The target is a YCII-related domain-containing protein from Dickeya: MLHAITLEYSSTKHELEKHIDAHKKWLADNIKQGRVVFAGPLEDGTGGFILAYASDSAAVTAALSDDPFVNLGLVRVDIKTIEPAICSGHFYAGWAGDAKAL

The starting nanobody, numbered sequentially along its chain: ELQLVESGGGLVQAGGSLTVSCAASGSIDDFNIVGWSRQAPGKERELVAEINMFDYIYYADTVKGRFTISRDNAKNTLYLQMNSLKPEDTAMYYCAAIYYDPERRKKTDYWGQGTQVTVSG

Folding the sequences together gives this model.
Amino acid sequence: MLHAITLEYSSTKHELEKHIDAHKKWLADNIKQGRVVFAGPLEDGTGGFILAYASDSAAVTAALSDDPFVNLGLVRVDIKTIEPAICSGHFYAGWAGDAKAL
Amino acid sequence: ELQLVESGGGLVQAGGSLTVSCAASGSIDDFNIVGWSRQAPGKERELVAEINMFDYIYYADTVKGRFTISRDNAKNTLYLQMNSLKPEDTAMYYCAAIYYDPERRKKTDYWGQGTQVTVSG
């Protein structure tokens, strides 16, 4: 399953800056482990987005608790879990579950 | 209220270079996004380039490789260096800044009045 994660800033730039390097390291480690598909800042400037791949939401929640942005309460977390139904033929099949490629 | 004033626009020949500047009336270091948009006659305003508060930079595909955004926080100034200018770059160029208040969960947009850039072929 795929997990759409929104991290909305709940703290100032000053507080976030203290932990940005550790947050980036957490992202990089989880990308290398295959748990995070991609991440990036929201275009409206209110936070960031993470697309994660995991069998259930408990695994995602456990991984997020190691992110200093999350465990220090610097962001508000929203998670929507998705069973992929349709996808592009260019989307990696390993993340698509049983989705029909069009 | 934060005020943004653009300058440095003008007439330039195709293939030329120009730098536009945006002077802020106060600190823009804590702003979530600072950037440049442009509007050509009869067209909608479009994003050109932006910097977020962690120095992540975005460029529109139409300017990537030709334009460079930068800022000087000590001078409260944002820059757009424009190289290899084309007639289609002719537009009013606007400076913008976006602040997100995390306690009030409120976004506020600030815009300058614009500076005209005209590229003759």

Every structure and binding outcome described here comes from computation, not from experiment.

The first variant carries D29E in CDR1. In the starting design, which serves as the parent, D29 forms a salt bridge and a backbone hydrogen bond with target K13. Predicted affinity is essentially unchanged, and D29 stays. Glutamate keeps the backbone bond but loses the salt bridge, which suggests that this ion pair contributes little.

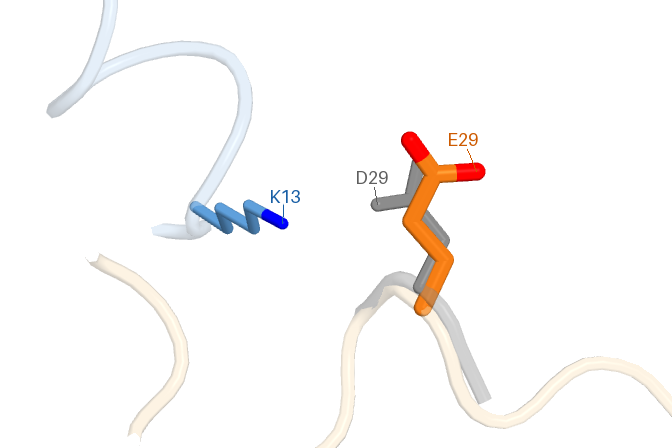
D29E beside target K13, with the old side chain in gray, the new one in orange and the target in blue. Throughout, dashed lines are the polar contacts of just the one model drawn; some don't hold up in repeat predictions, and the text doesn't count them.

In CDR3, Y100R replaces a tyrosine that hydrogen-bonds to target E8 and rests against E8 and T46. The modelled interaction gets much weaker. No reliable binding pose emerges, so the contacts of the arginine are unknown. A positive charge might seem a good partner for E8, but it apparently cannot stand in for the flat aromatic ring.

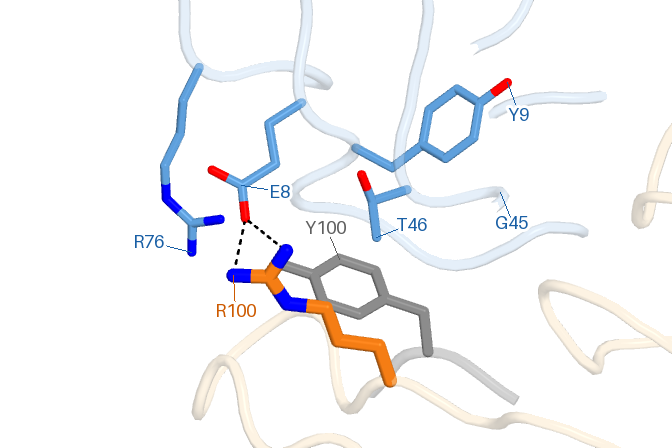
Y100R among target E8, Y9, G45, T46 and R76.

R105D reverses a charge further along CDR3, where arginine forms a salt bridge with target E8 and lies against target R76 despite their like charges. Predicted affinity decreases, and the nanobody cannot be placed with confidence. Any attraction between aspartate and R76 probably fails to repay the lost salt bridge and the packing of the longer side chain.

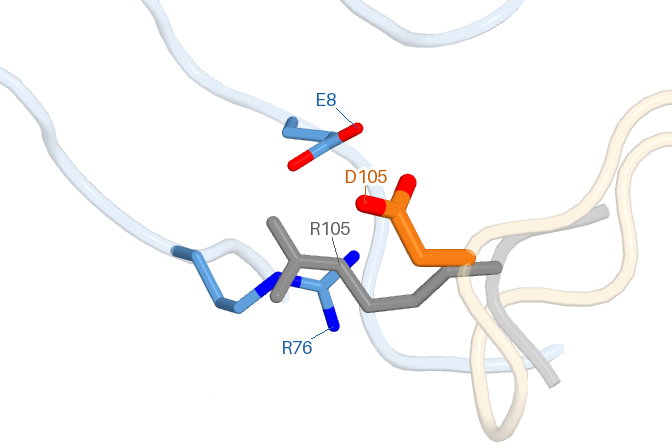
R105D near target E8 and R76.

The CDR2 mutation N52L changes an asparagine that only grazes target P41. Predicted affinity increases sharply, and this variant becomes the parent. Leucine sits against P41, and the likely benefit is a nonpolar side chain covering the nonpolar proline ring. Nearby contacts also shift: binder F54 reaches target F69, binder M53 loses a backbone hydrogen bond to target K13, and binder D29 comes near the like charge of target E17.

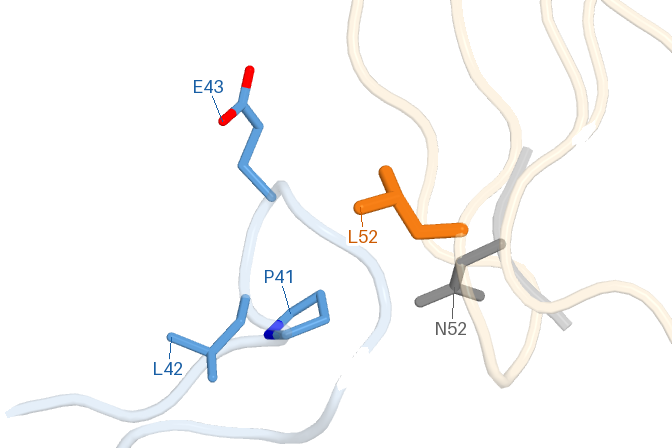
N52L beside target P41, L42 and E43.

L52T exchanges that leucine, in contact with target P41, for a smaller, partly polar threonine. The modelled interaction gets weaker, so leucine stays. Threonine hardly reaches the proline, binder F54 loses target F69, and binder D29 is no longer close to target E17. This reversal supports the idea that position 52 needs enough hydrocarbon to span the gap to P41.

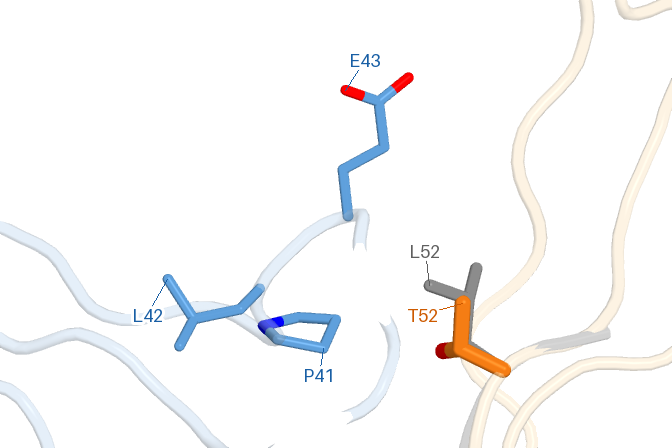
L52T with target P41, L42 and E43.

F54K alters a CDR2 phenylalanine that nestles among target Y9, L16, E17, I20 and F69. A large decrease in predicted affinity follows, with no dependable model of the complex. Although E17 offers an opposite charge, the patch is mostly hydrophobic, and stripping water from a lysine to fit it there is probably costly.

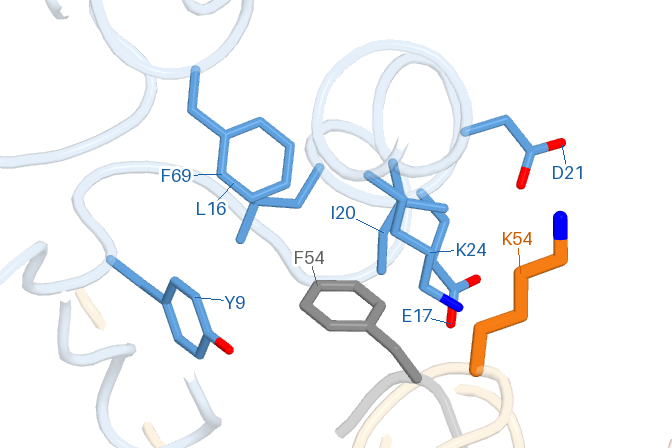
F54K amid target Y9, L16, E17, I20, D21, K24 and F69.

P102Y and R105W bring aromatic side chains into CDR3 together. In the parent, P102 touches target S10 and S11 and makes a backbone hydrogen bond to target R76, while R105 pairs with target E8 and leans on R76. The modelled interaction becomes far weaker, and its geometry is uncertain. Crowding, altered loop shape or loss of the salt bridge could each contribute, and neither mutation can be singled out.

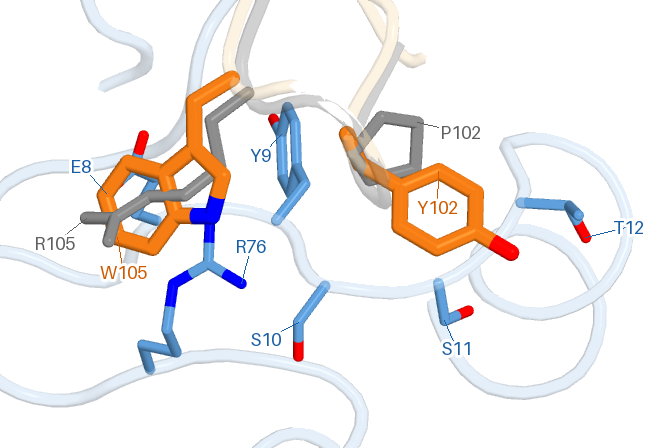
P102Y and R105W with target E8, Y9, S10, S11, T12 and R76.

I33V removes a carbon from a CDR1 side chain that lies against target G45. Predicted affinity increases, and the mutation is carried forward. Valine only brushes target E43, D44 and G45, but binder E50 now settles against E43 and binder I98 against D44. The smaller residue may let its neighbours approach this target loop more closely.

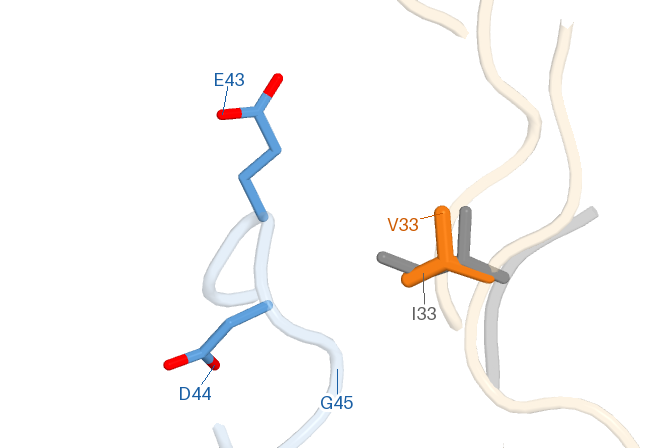
I33V next to target E43, D44 and G45.

Another variant combines P102I with R105Q, replacing the proline that meets target S10, S11 and R76 and the arginine that engages target E8 and R76. The result is a weaker modelled interaction. Isoleucine covers S10 and S11 and extends to target T12, but the backbone hydrogen bond to R76 disappears, and glutamine makes only glancing contact with E8 and R76. The lost polar contacts plausibly outweigh the added packing, though the share of each mutation is unknown.

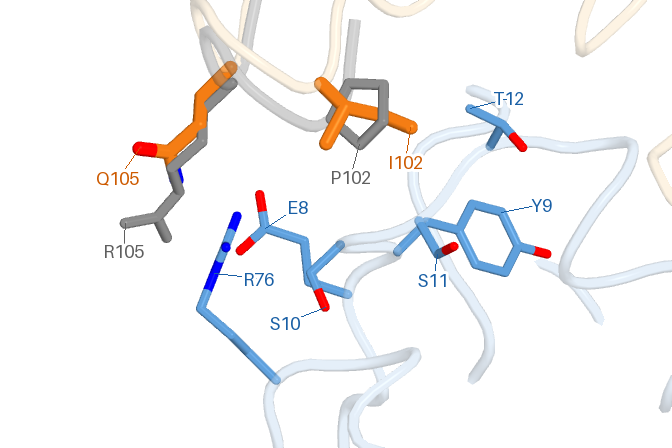
P102I and R105Q near target E8, Y9, S10, S11, T12 and R76.

In CDR1, N32D changes an asparagine that rests on target G45 and hydrogen-bonds to its backbone. Predicted affinity decreases steeply. Aspartate, nearly identical in shape, still touches G45 but makes no hydrogen bond. The amide of asparagine can donate to a backbone carbonyl and a carboxylate cannot, so the mutation probably leaves an unpartnered charge beside an already acidic target loop.

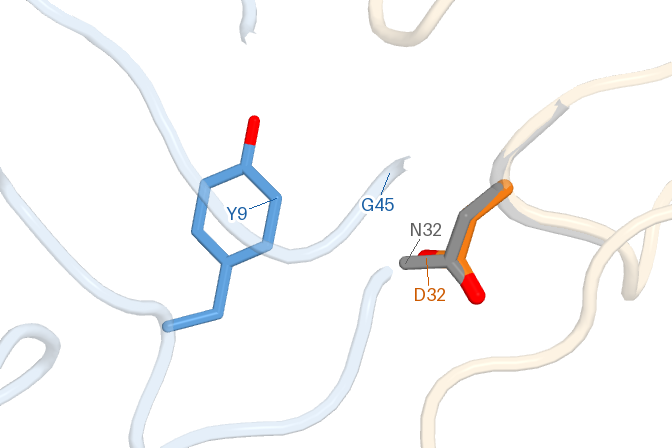
N32D beside target Y9 and G45.

F54V and R105G shorten two side chains at once: the ring that contacts target Y9, L16, E17, I20 and F69, and the arginine beside target E8 and R76. The modelled interaction gets much weaker, and no trustworthy pose is found. Valine is probably too short to cover the hydrophobic patch, and glycine has no side chain for a salt bridge, but their effects cannot be separated here.

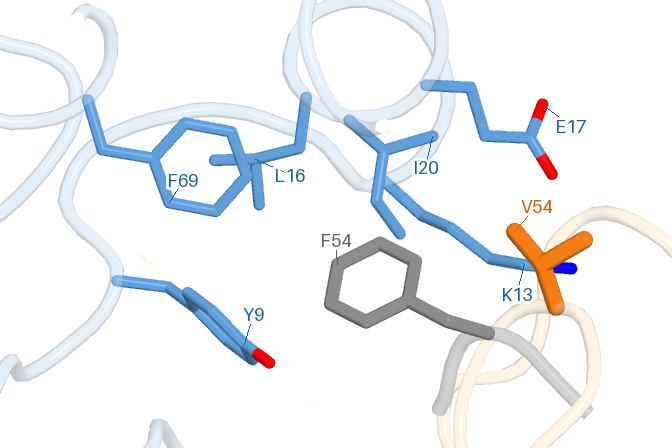
F54V among target Y9, K13, L16, E17, I20 and F69.

L52K puts a positive charge in place of the leucine, which in the current parent touches target P41 and E43. Predicted affinity decreases. Lysine hydrogen-bonds to the backbone of E43, binder K107 gains a salt bridge with target D44, and binder E50 loses both its packing and its like-charge proximity to E43. These polar changes look attractive, yet they apparently do not compensate for giving up the nonpolar contact with P41.

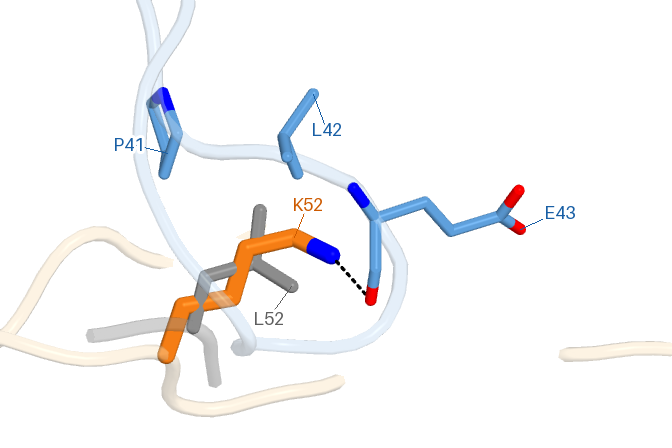
L52K alongside target P41, L42 and E43.

F31Q in CDR1 comes together with M53L in CDR2. The parent's F31 makes a backbone hydrogen bond to target K13, and its M53 lies against target Y9 and K13. The pair makes the modelled interaction far weaker. Glutamine scarcely contacts K13, and although leucine keeps the partners of methionine, binder F54 loses Y9 and binder E50 no longer packs against target E43. Either mutation, or both, may disturb the seating of the loops.

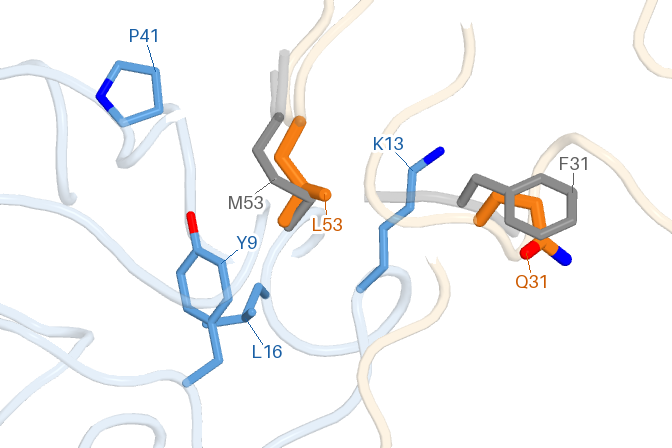
F31Q and M53L with target Y9, K13, L16 and P41.

F31L and V33N both fall in CDR1, where F31 has its backbone bond to target K13 and V33 skims target E43, D44 and G45. The modelled interaction gets stronger, and both mutations pass into the parent. Leucine preserves the bond to K13, while asparagine adds a hydrogen bond to the backbone of E43. Binder D30 also gains a hydrogen bond to target H14, and binder E50 stops packing against E43. The new hydrogen bonds are a plausible explanation, but neither mutation is tested alone.

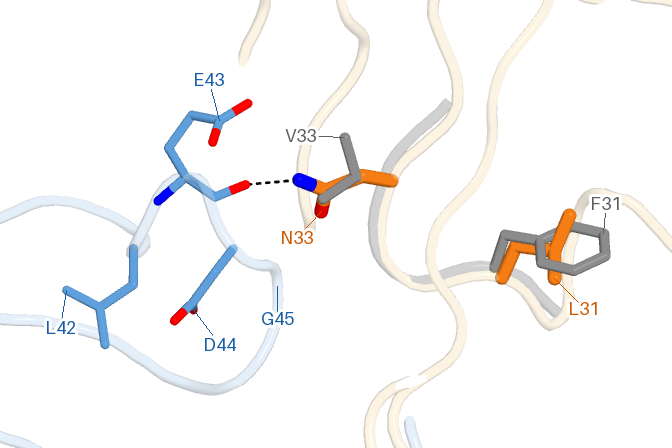
F31L and V33N, shown with target L42, E43, D44 and G45.

F54W enlarges the ring that sits among target Y9, L16, E17, I20 and F69. Predicted affinity stays about level, and the parent keeps phenylalanine. Tryptophan hydrogen-bonds to Y9 and covers much the same surface, gaining target K13 while losing F69. The patch seems to accept either large aromatic residue, with no clear net reward for the extra hydrogen bond.

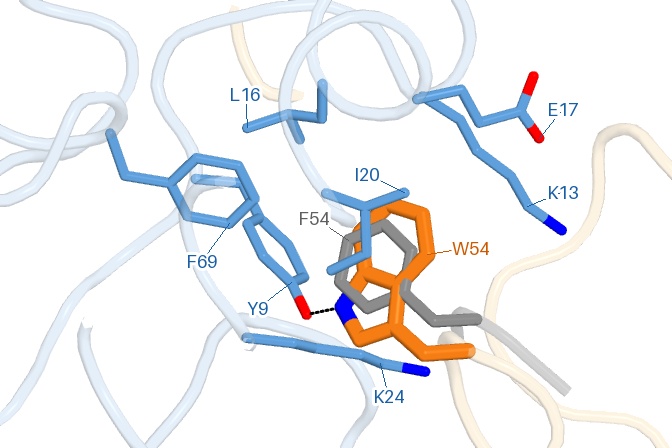
F54W amid target Y9, K13, L16, E17, I20, K24 and F69.

Y100Q substitutes a flexible amide for the tyrosine, which now contacts target E8, Y9 and T46 and hydrogen-bonds to E8. There is a large decrease in predicted affinity. Glutamine retains a hydrogen bond to E8 and contact with T46, but no longer packs against E8 or Y9. The value of tyrosine therefore appears to lie largely in the surface of its ring.

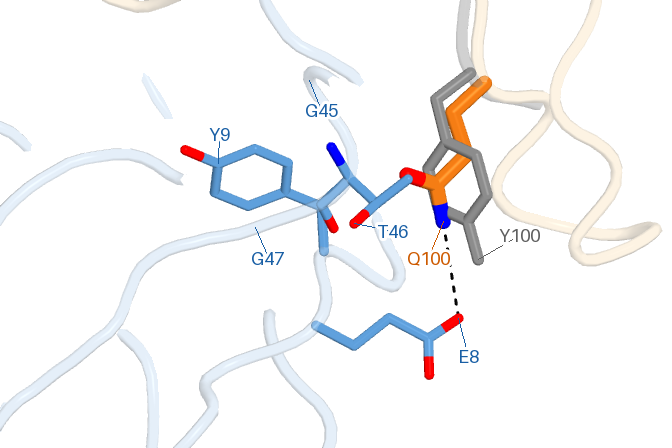
Y100Q among target E8, Y9, G45, T46 and G47.

Y100N places a shorter amide at the same site, again replacing the ring that meets target E8, Y9 and T46. The modelled interaction is weaker than the parent's. Asparagine keeps only the contact with T46, consistent with a need for the ring. The contacts do not explain why it loses less than glutamine, which keeps the hydrogen bond.

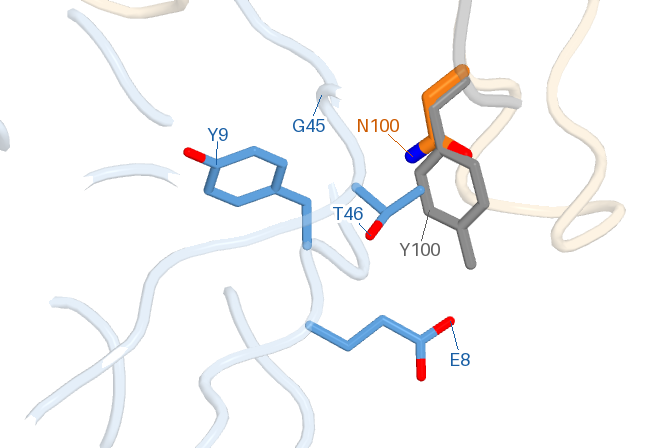
Y100N near target E8, Y9, G45 and T46.

N32F and P102Q together replace the asparagine bonded to the backbone of target G45 and the proline beside target S10, S11 and R76. Predicted affinity decreases greatly. Phenylalanine leaves G45 and lies against target Y9, while glutamine keeps the contacts of proline, including the backbone bond to R76, and also reaches Y9. Loss of the G45 hydrogen bond would fit the result for N32D, although a CDR3 made more flexible by removing proline may contribute too.

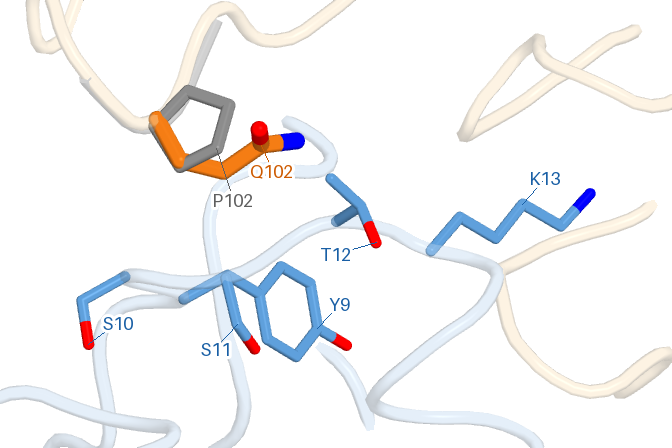
P102Q beside target Y9, S10, S11, T12 and K13.

In CDR2, Y56E replaces a tyrosine that lies against target K24 and P41. The modelled interaction gets weaker, and tyrosine is retained. Glutamate forms a salt bridge with K24 but gives up P41, and the hydrogen bond between binder D30 and target H14 is lost. An ion pair that competes with water is probably worth less here than the packing of the ring.

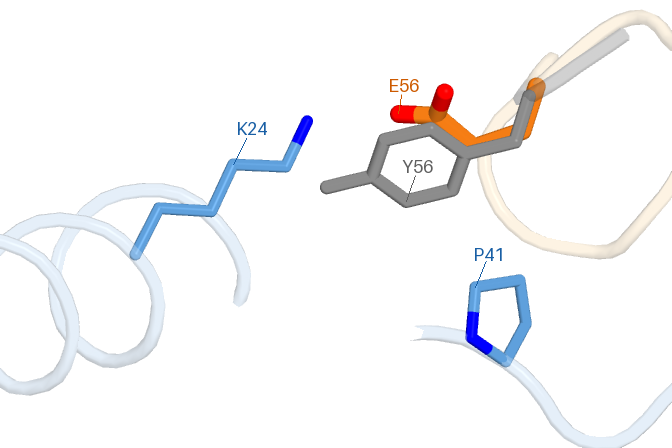
Y56E with target K24 and P41.

The best design overall carries F31L, I33N (by way of valine) and N52L, and its predicted affinity is much higher than that of the start: ELQLVESGGGLVQAGGSLTVSCAASGSIDDLNNVGWSRQAPGKERELVAEILMFDYIYYADTVKGRFTISRDNAKNTLYLQMNSLKPEDTAMYYCAAIYYDPERRKKTDYWGQGTQVTVSG

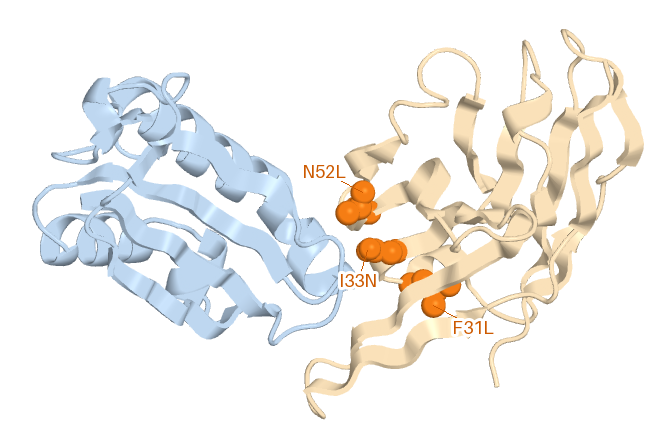
The final complex, with the target in pale blue, the nanobody in pale orange and the side chains that differ from the start as orange spheres.

The final interface is modelled with confidence, and the predictions favor a binder whose CDR2 presents substantial nonpolar surface. That means leucine at 52 against target P41, phenylalanine or tryptophan at 54 on the patch around target Y9, L16 and I20, and tyrosine at 56 across target K24 and P41. In CDR1 they favor neutral amides that can bond to the target's backbone: asparagine at 32 for G45 and, with support only in combination with binder L31, asparagine at 33 for E43. In CDR3 they favor tyrosine at 100 against target E8, Y9 and T46, and arginine at 105 paired with E8. Proline at 102 also appears worth keeping, although it is only ever changed alongside another residue.

The predictions argue against charged replacements at binder positions 32, 52, 54, 56 and 100, against an acid at 105, and against shrinking the ring at 100 to an amide. On this target, a salt bridge or hydrogen bond obtained at the expense of good nonpolar packing tends to lower predicted affinity.